A nanobody against a helicase-associated domain

The surface our binder covers is a helical face of a helicase-associated domain-containing protein from Sinomonas atrocyanea. Two stretches of the target form it, mixing small alanines with charged and polar side chains. Everything I say about structure and binding comes from computational prediction, with nothing measured at the bench.

Here is the target: MNRDLHTRFGRDITGLPALRQQGEQEFAARANELSAFMRERDRAPEAAAAHDAAEARLGSWLDGQRAADRRGRLSPHRADALQGVLGRGWSSAR

And here is the starting nanobody: DVQLVESGGGLVQPGGSLRLSCAASESISRFLALAWYRQGPGEQRELVAVIYSNGGTNYADSVKGRFTISRDNAKNMVYLLMSNLRPEDTAVYYCNRNVNAPWGQGTQVTVSS

Residues are numbered sequentially along each chain, without any antibody scheme. Every substitution is in the binder, and each candidate is built on and compared with the best design so far, which I call the template.

We begin with Y52S. This CDR2 tyrosine hydrogen-bonds to the target's E24 and rests against its F27, H77 and A81. When Y52S is applied, contact with the target should weaken sharply. The candidate cannot be placed reliably, probably because serine is too short to bridge the two stretches.

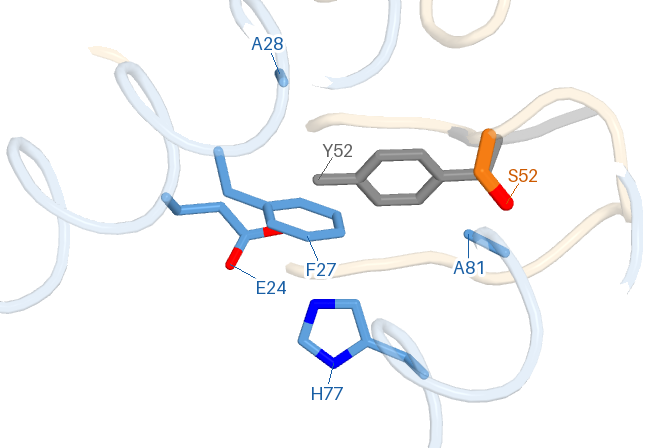
Y52S laid onto the earlier pose near target E24, F27, H77 and A81, with the old side chain gray, the new one orange and target residues blue. In every panel, a dashed line is a polar contact in that particular model; the text counts only contacts that most of the models share.

Next is V99M, in CDR3, where valine touches the target's Q25. Here the predicted verdict is neutral. Methionine meets the same glutamine, so its extra length seems to buy nothing, and we keep valine.

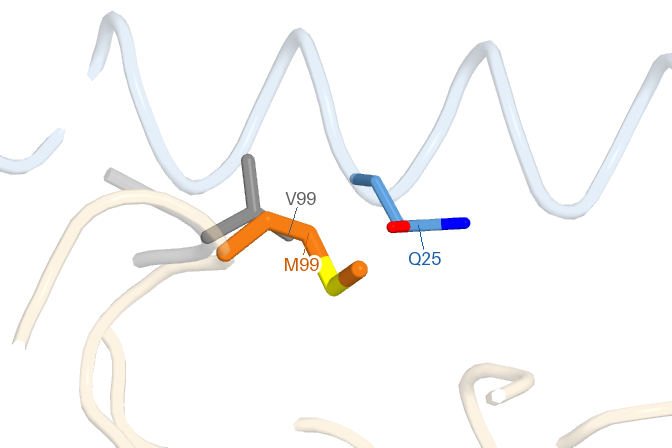
V99M beside target Q25.

Now A33G. This CDR1 alanine sits against the target's A28, and its backbone hydrogen-bonds to the target's N32. The predicted direction for binding is steeply downward. No dependable binding arrangement emerges. Glycine removes a methyl group and loosens the backbone, and either could unsettle this contact.

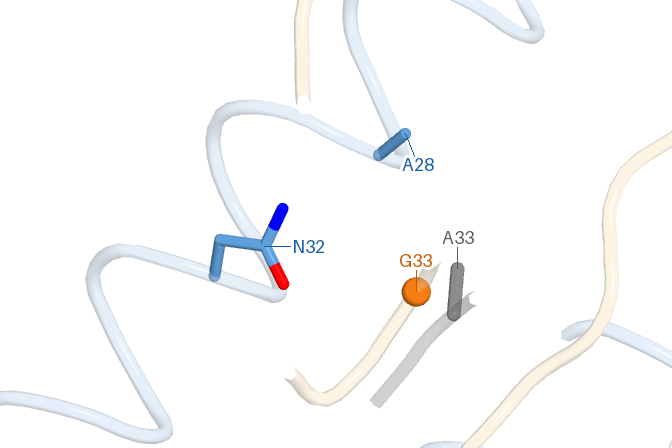
A33G with target A28 and N32.

Next door we try L32H. The leucine contacts the target's A31 and V85, with another backbone hydrogen bond to its N32. Computed against the template, the outcome is positive for binding. Histidine keeps those contacts and reaches the target's A81, hydrogen-bonding to its backbone, although the binder's Y52 loses touch with target H77. The added polar contact may explain the gain, and H32 enters the template.

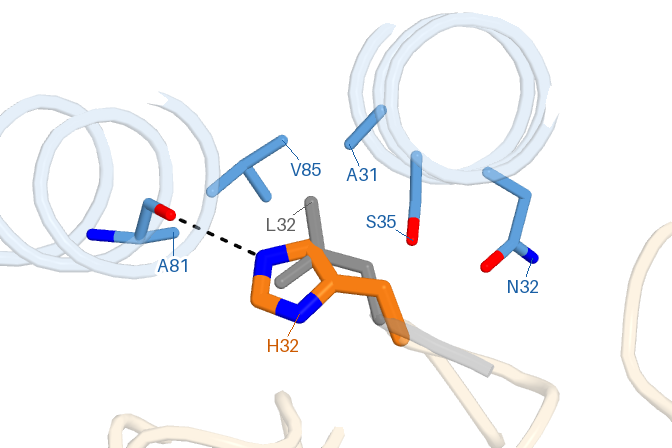
L32H among target A31, N32, S35, A81 and V85.

Consider Y52N/Y59L. Y52 is bonded to the target's E24 and touches its F27, A28 and A81, while Y59 has no steady partner. What this pair does to predicted binding is weaken it severely. The binder's placement becomes uncertain. I suspect the lost ring at 52, given the serine result, but the two changes are not separated.

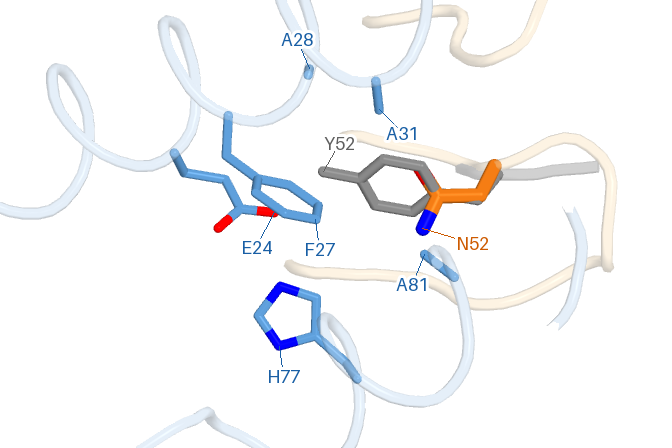
Y52N laid onto the earlier pose near target E24, F27, A28, H77 and A81.

Then comes H32A/N54R. The histidine holds the contacts we just saw, and N54, in CDR2, hydrogen-bonds to the backbone of the target's D80. The modelled interface after this pair is plausibly far more stable. Alanine gives up target A81 and V85 but keeps A31 and the backbone bond to N32. Arginine lies along the target's D80 and G84, forming a salt bridge with D80. Elsewhere, the binder's Y52 regains target H77, and its R30 adds a backbone bond to target S35. Charge pairing is an attractive explanation, though neither substitution is tested alone. Both join the template.

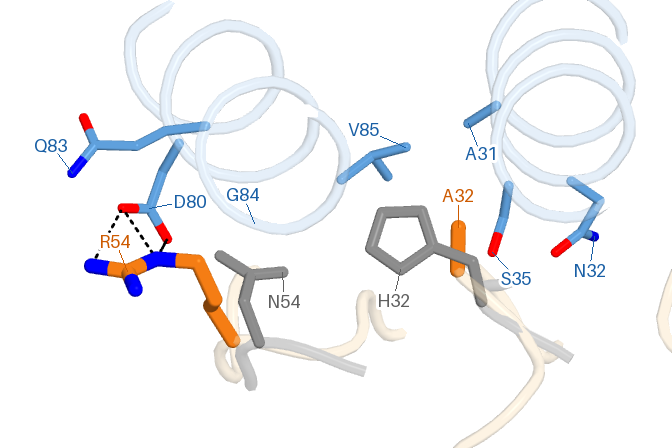
H32A/N54R with target A31, N32, D80, G84 and V85.

Take Y52V/R97N. The tyrosine spans the target's E24, F27, A28, H77 and A81, while R97, in CDR3, bonds through its backbone to target N32. With both applied, predicted contact with the target should weaken greatly. Asparagine preserves the backbone bond, but valine touches only the target's H77, D80 and A81. The binder's V50 and N58 also lose target E24, and new contacts elsewhere evidently do not compensate. The missing tyrosine is the likelier cause.

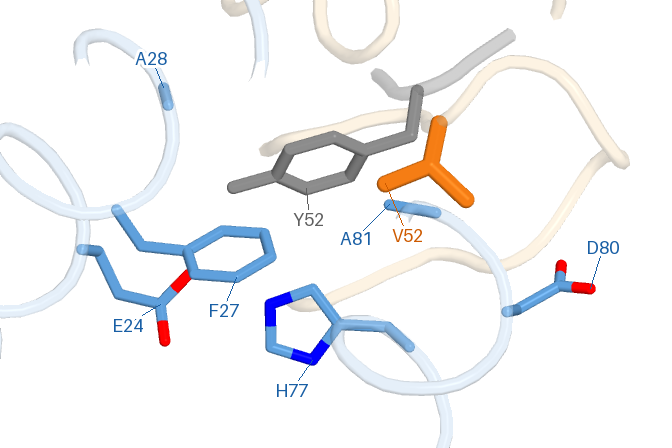
Y52V near target E24, F27, A28, H77, D80 and A81.

On to N58F, where the CDR2 asparagine leans on the target's E24. Looking at this one, the computed verdict is favorable. Phenylalanine covers the target's R20, Q21 and E24, probably because a flat ring suits the carbon stems of these long polar side chains. The binder's framework residues E46 and L47 gain hydrogen bonds to target Q21, while its V50 leaves E24. We carry F58 forward.

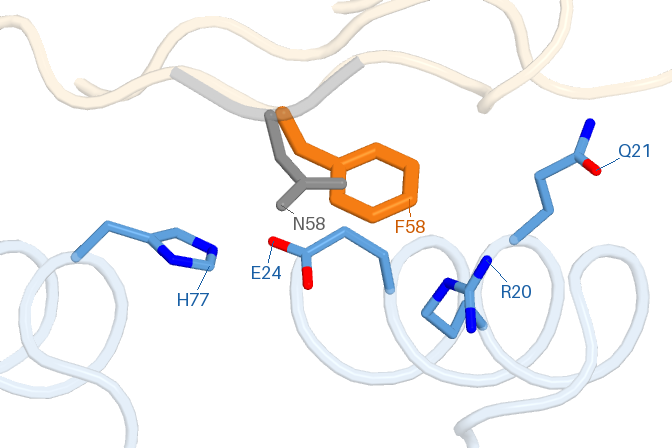
N58F with target R20, Q21, E24 and H77.

Now A33V/N98F. A33 sits against the target's A28, and N98, in CDR3, against its A29. In short, predicted binding heads far downward. Both larger residues touch more: valine adds side-chain contact with target N32, and phenylalanine adds target Q25 and A28. Yet the framework's bonds to target Q21 vanish. Extra bulk against a close-lying helix may shift the whole binder, though I cannot say which substitution is responsible.

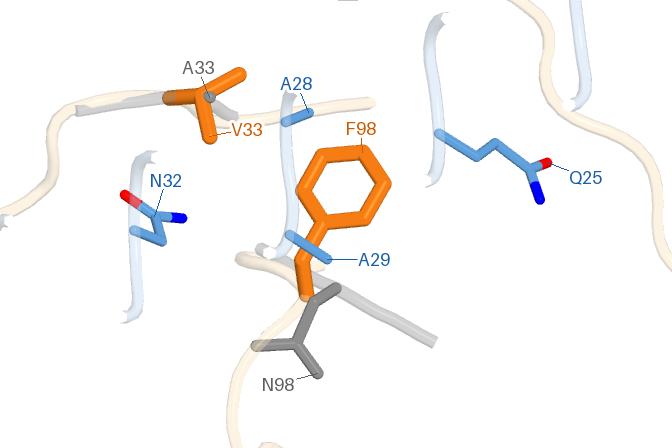
A33V/N98F beside target Q25, A28, A29 and N32.

With Y52R/N98S, we replace the tyrosine bridging the target's two stretches and the asparagine touching its A29. Set against the template, the computed outcome is strongly negative for binding. The nanobody adopts a different pose, with arginine at the target's F9 and serine hydrogen-bonded to the backbone of its D12. Arginine might seem a natural partner for target E24, but in this pair it does not hold the original site.

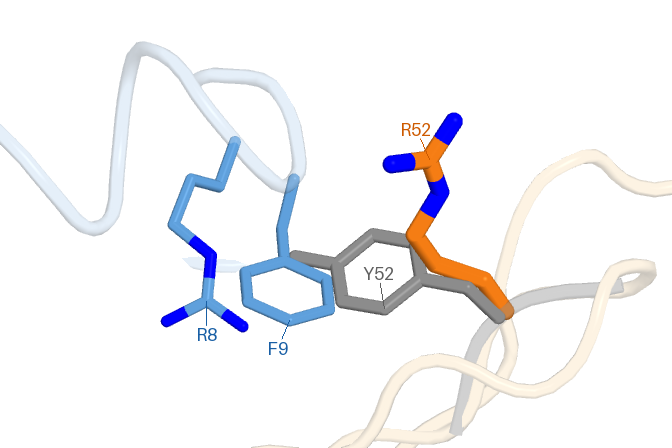
Y52R near target R8 and F9, with the old binder laid onto the new pose.

Next, F58W changes the ring lying over the target's R20, Q21 and E24. What it does to predicted binding is leave it about as is. Tryptophan trades target R20 for H77, and the binder's D61 loses contact with target P17. Either aromatic seems to serve, and phenylalanine stays.

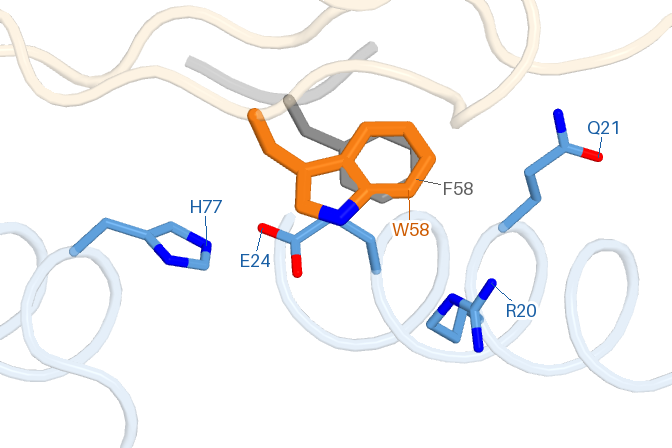
F58W with target R20, Q21, E24 and H77.

Consider R30V/F58S. R30, in CDR1, makes backbone hydrogen bonds to the target's S35 and R39, bringing its positive charge near that arginine, and F58 covers target R20, Q21 and E24. The predicted interface afterward is plausibly less stable. Valine keeps the backbone bonds and touches R39, but serine reaches only E24, and the binder's E46 loses its bond to target Q21. Losing the ring probably outweighs any relief of repulsion.

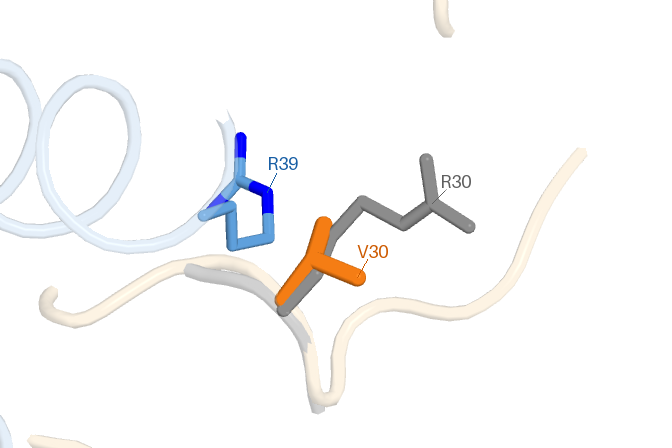
R30V beside target R39.

Now R30N changes that same arginine, with its backbone bonds and like-charged neighbor, by itself. When it is applied, modelled contact with the target should persist essentially unchanged. Asparagine keeps the backbone bond to target R39 and drops the one to S35. The repulsion may be minor, or its removal may be offset by the lost bond. R30 remains.

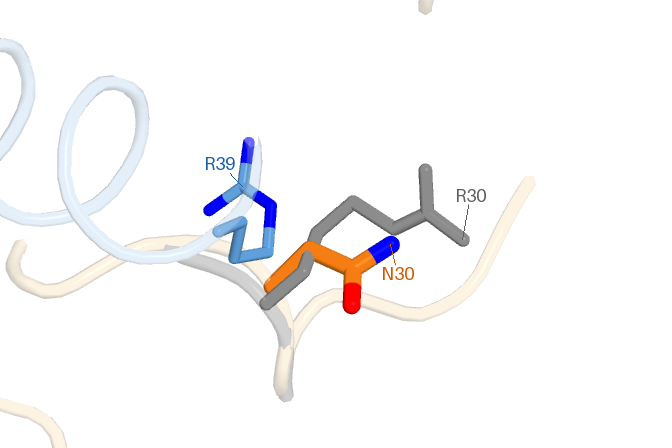
R30N beside target R39.

Y52F removes just the hydroxyl from the tyrosine that bonds to the target's E24. The predicted verdict is unfavorable. The ring still meets target F27, A28, H77 and A81, but the E24 bond is gone, as is the bond from binder E46 to target Q21. The hydroxyl therefore seems to matter, while the milder loss here suggests that the ring does too.

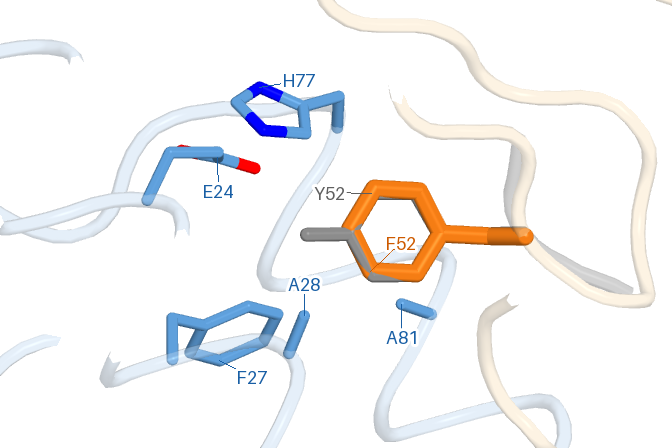
Y52F among target E24, F27, A28, H77 and A81.

Then A33F puts a ring where alanine meets the target's A28 and bonds to its N32. The computed direction for binding is sharply downward. No trustworthy placement is found, presumably because the ring cannot fit so close to the helix.

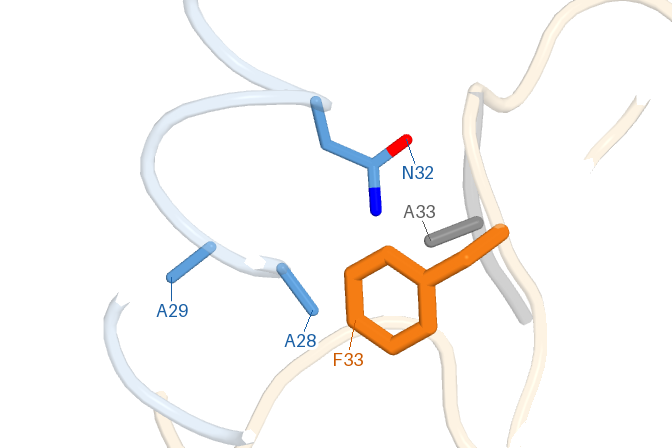
A33F near target A28, A29 and N32.

Take R97Y, where arginine contacts the target's N32 through its backbone. Compared with the template, the computed outcome is flat for binding. Tyrosine retains that bond, as asparagine did, although the binder's N98 loses target A29. The side chain seems to matter little here, and the template stands.

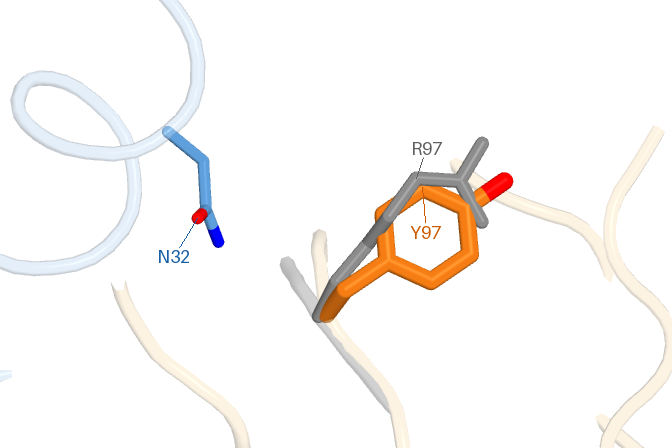
R97Y beside target N32.

The best design overall carries L32A/N54R/N58F. It is predicted to bind far better than the starting nanobody, with a confidently modelled interface.

Its sequence is: DVQLVESGGGLVQPGGSLRLSCAASESISRFAALAWYRQGPGEQRELVAVIYSRGGTFYADSVKGRFTISRDNAKNMVYLLMSNLRPEDTAVYYCNRNVNAPWGQGTQVTVSS

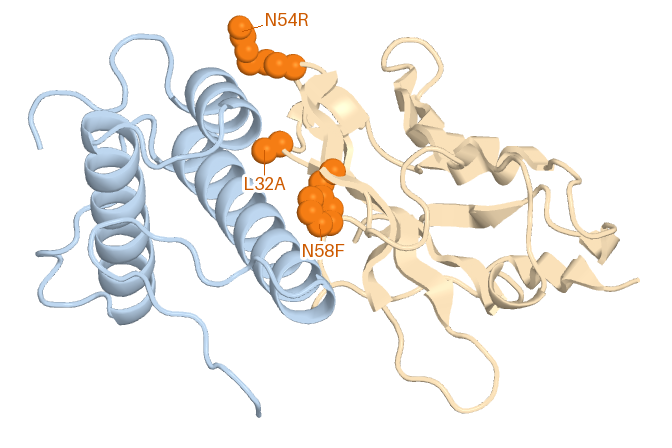
The final complex, with the target pale blue, the binder pale orange and side chains that differ from the start as orange spheres.

So what does this target want? The predictions favor tyrosine at binder position 52, its ring between the two helical stretches and its hydroxyl on target E24. They favor alanine at 33, against target A28, and an aromatic at 58, over target Q21 and E24. They also favor arginine at 54, opposite target D80, together with alanine at 32, though that benefit is known only for the pair.

Binder positions 32, 33 and 97 hold target N32 through backbone hydrogen bonds, and positions 30, 97 and 99 each tolerate a different side chain without predicted gain. What the predictions discourage is replacing Y52, shrinking or enlarging A33 and, less certainly, giving up the ring at 58.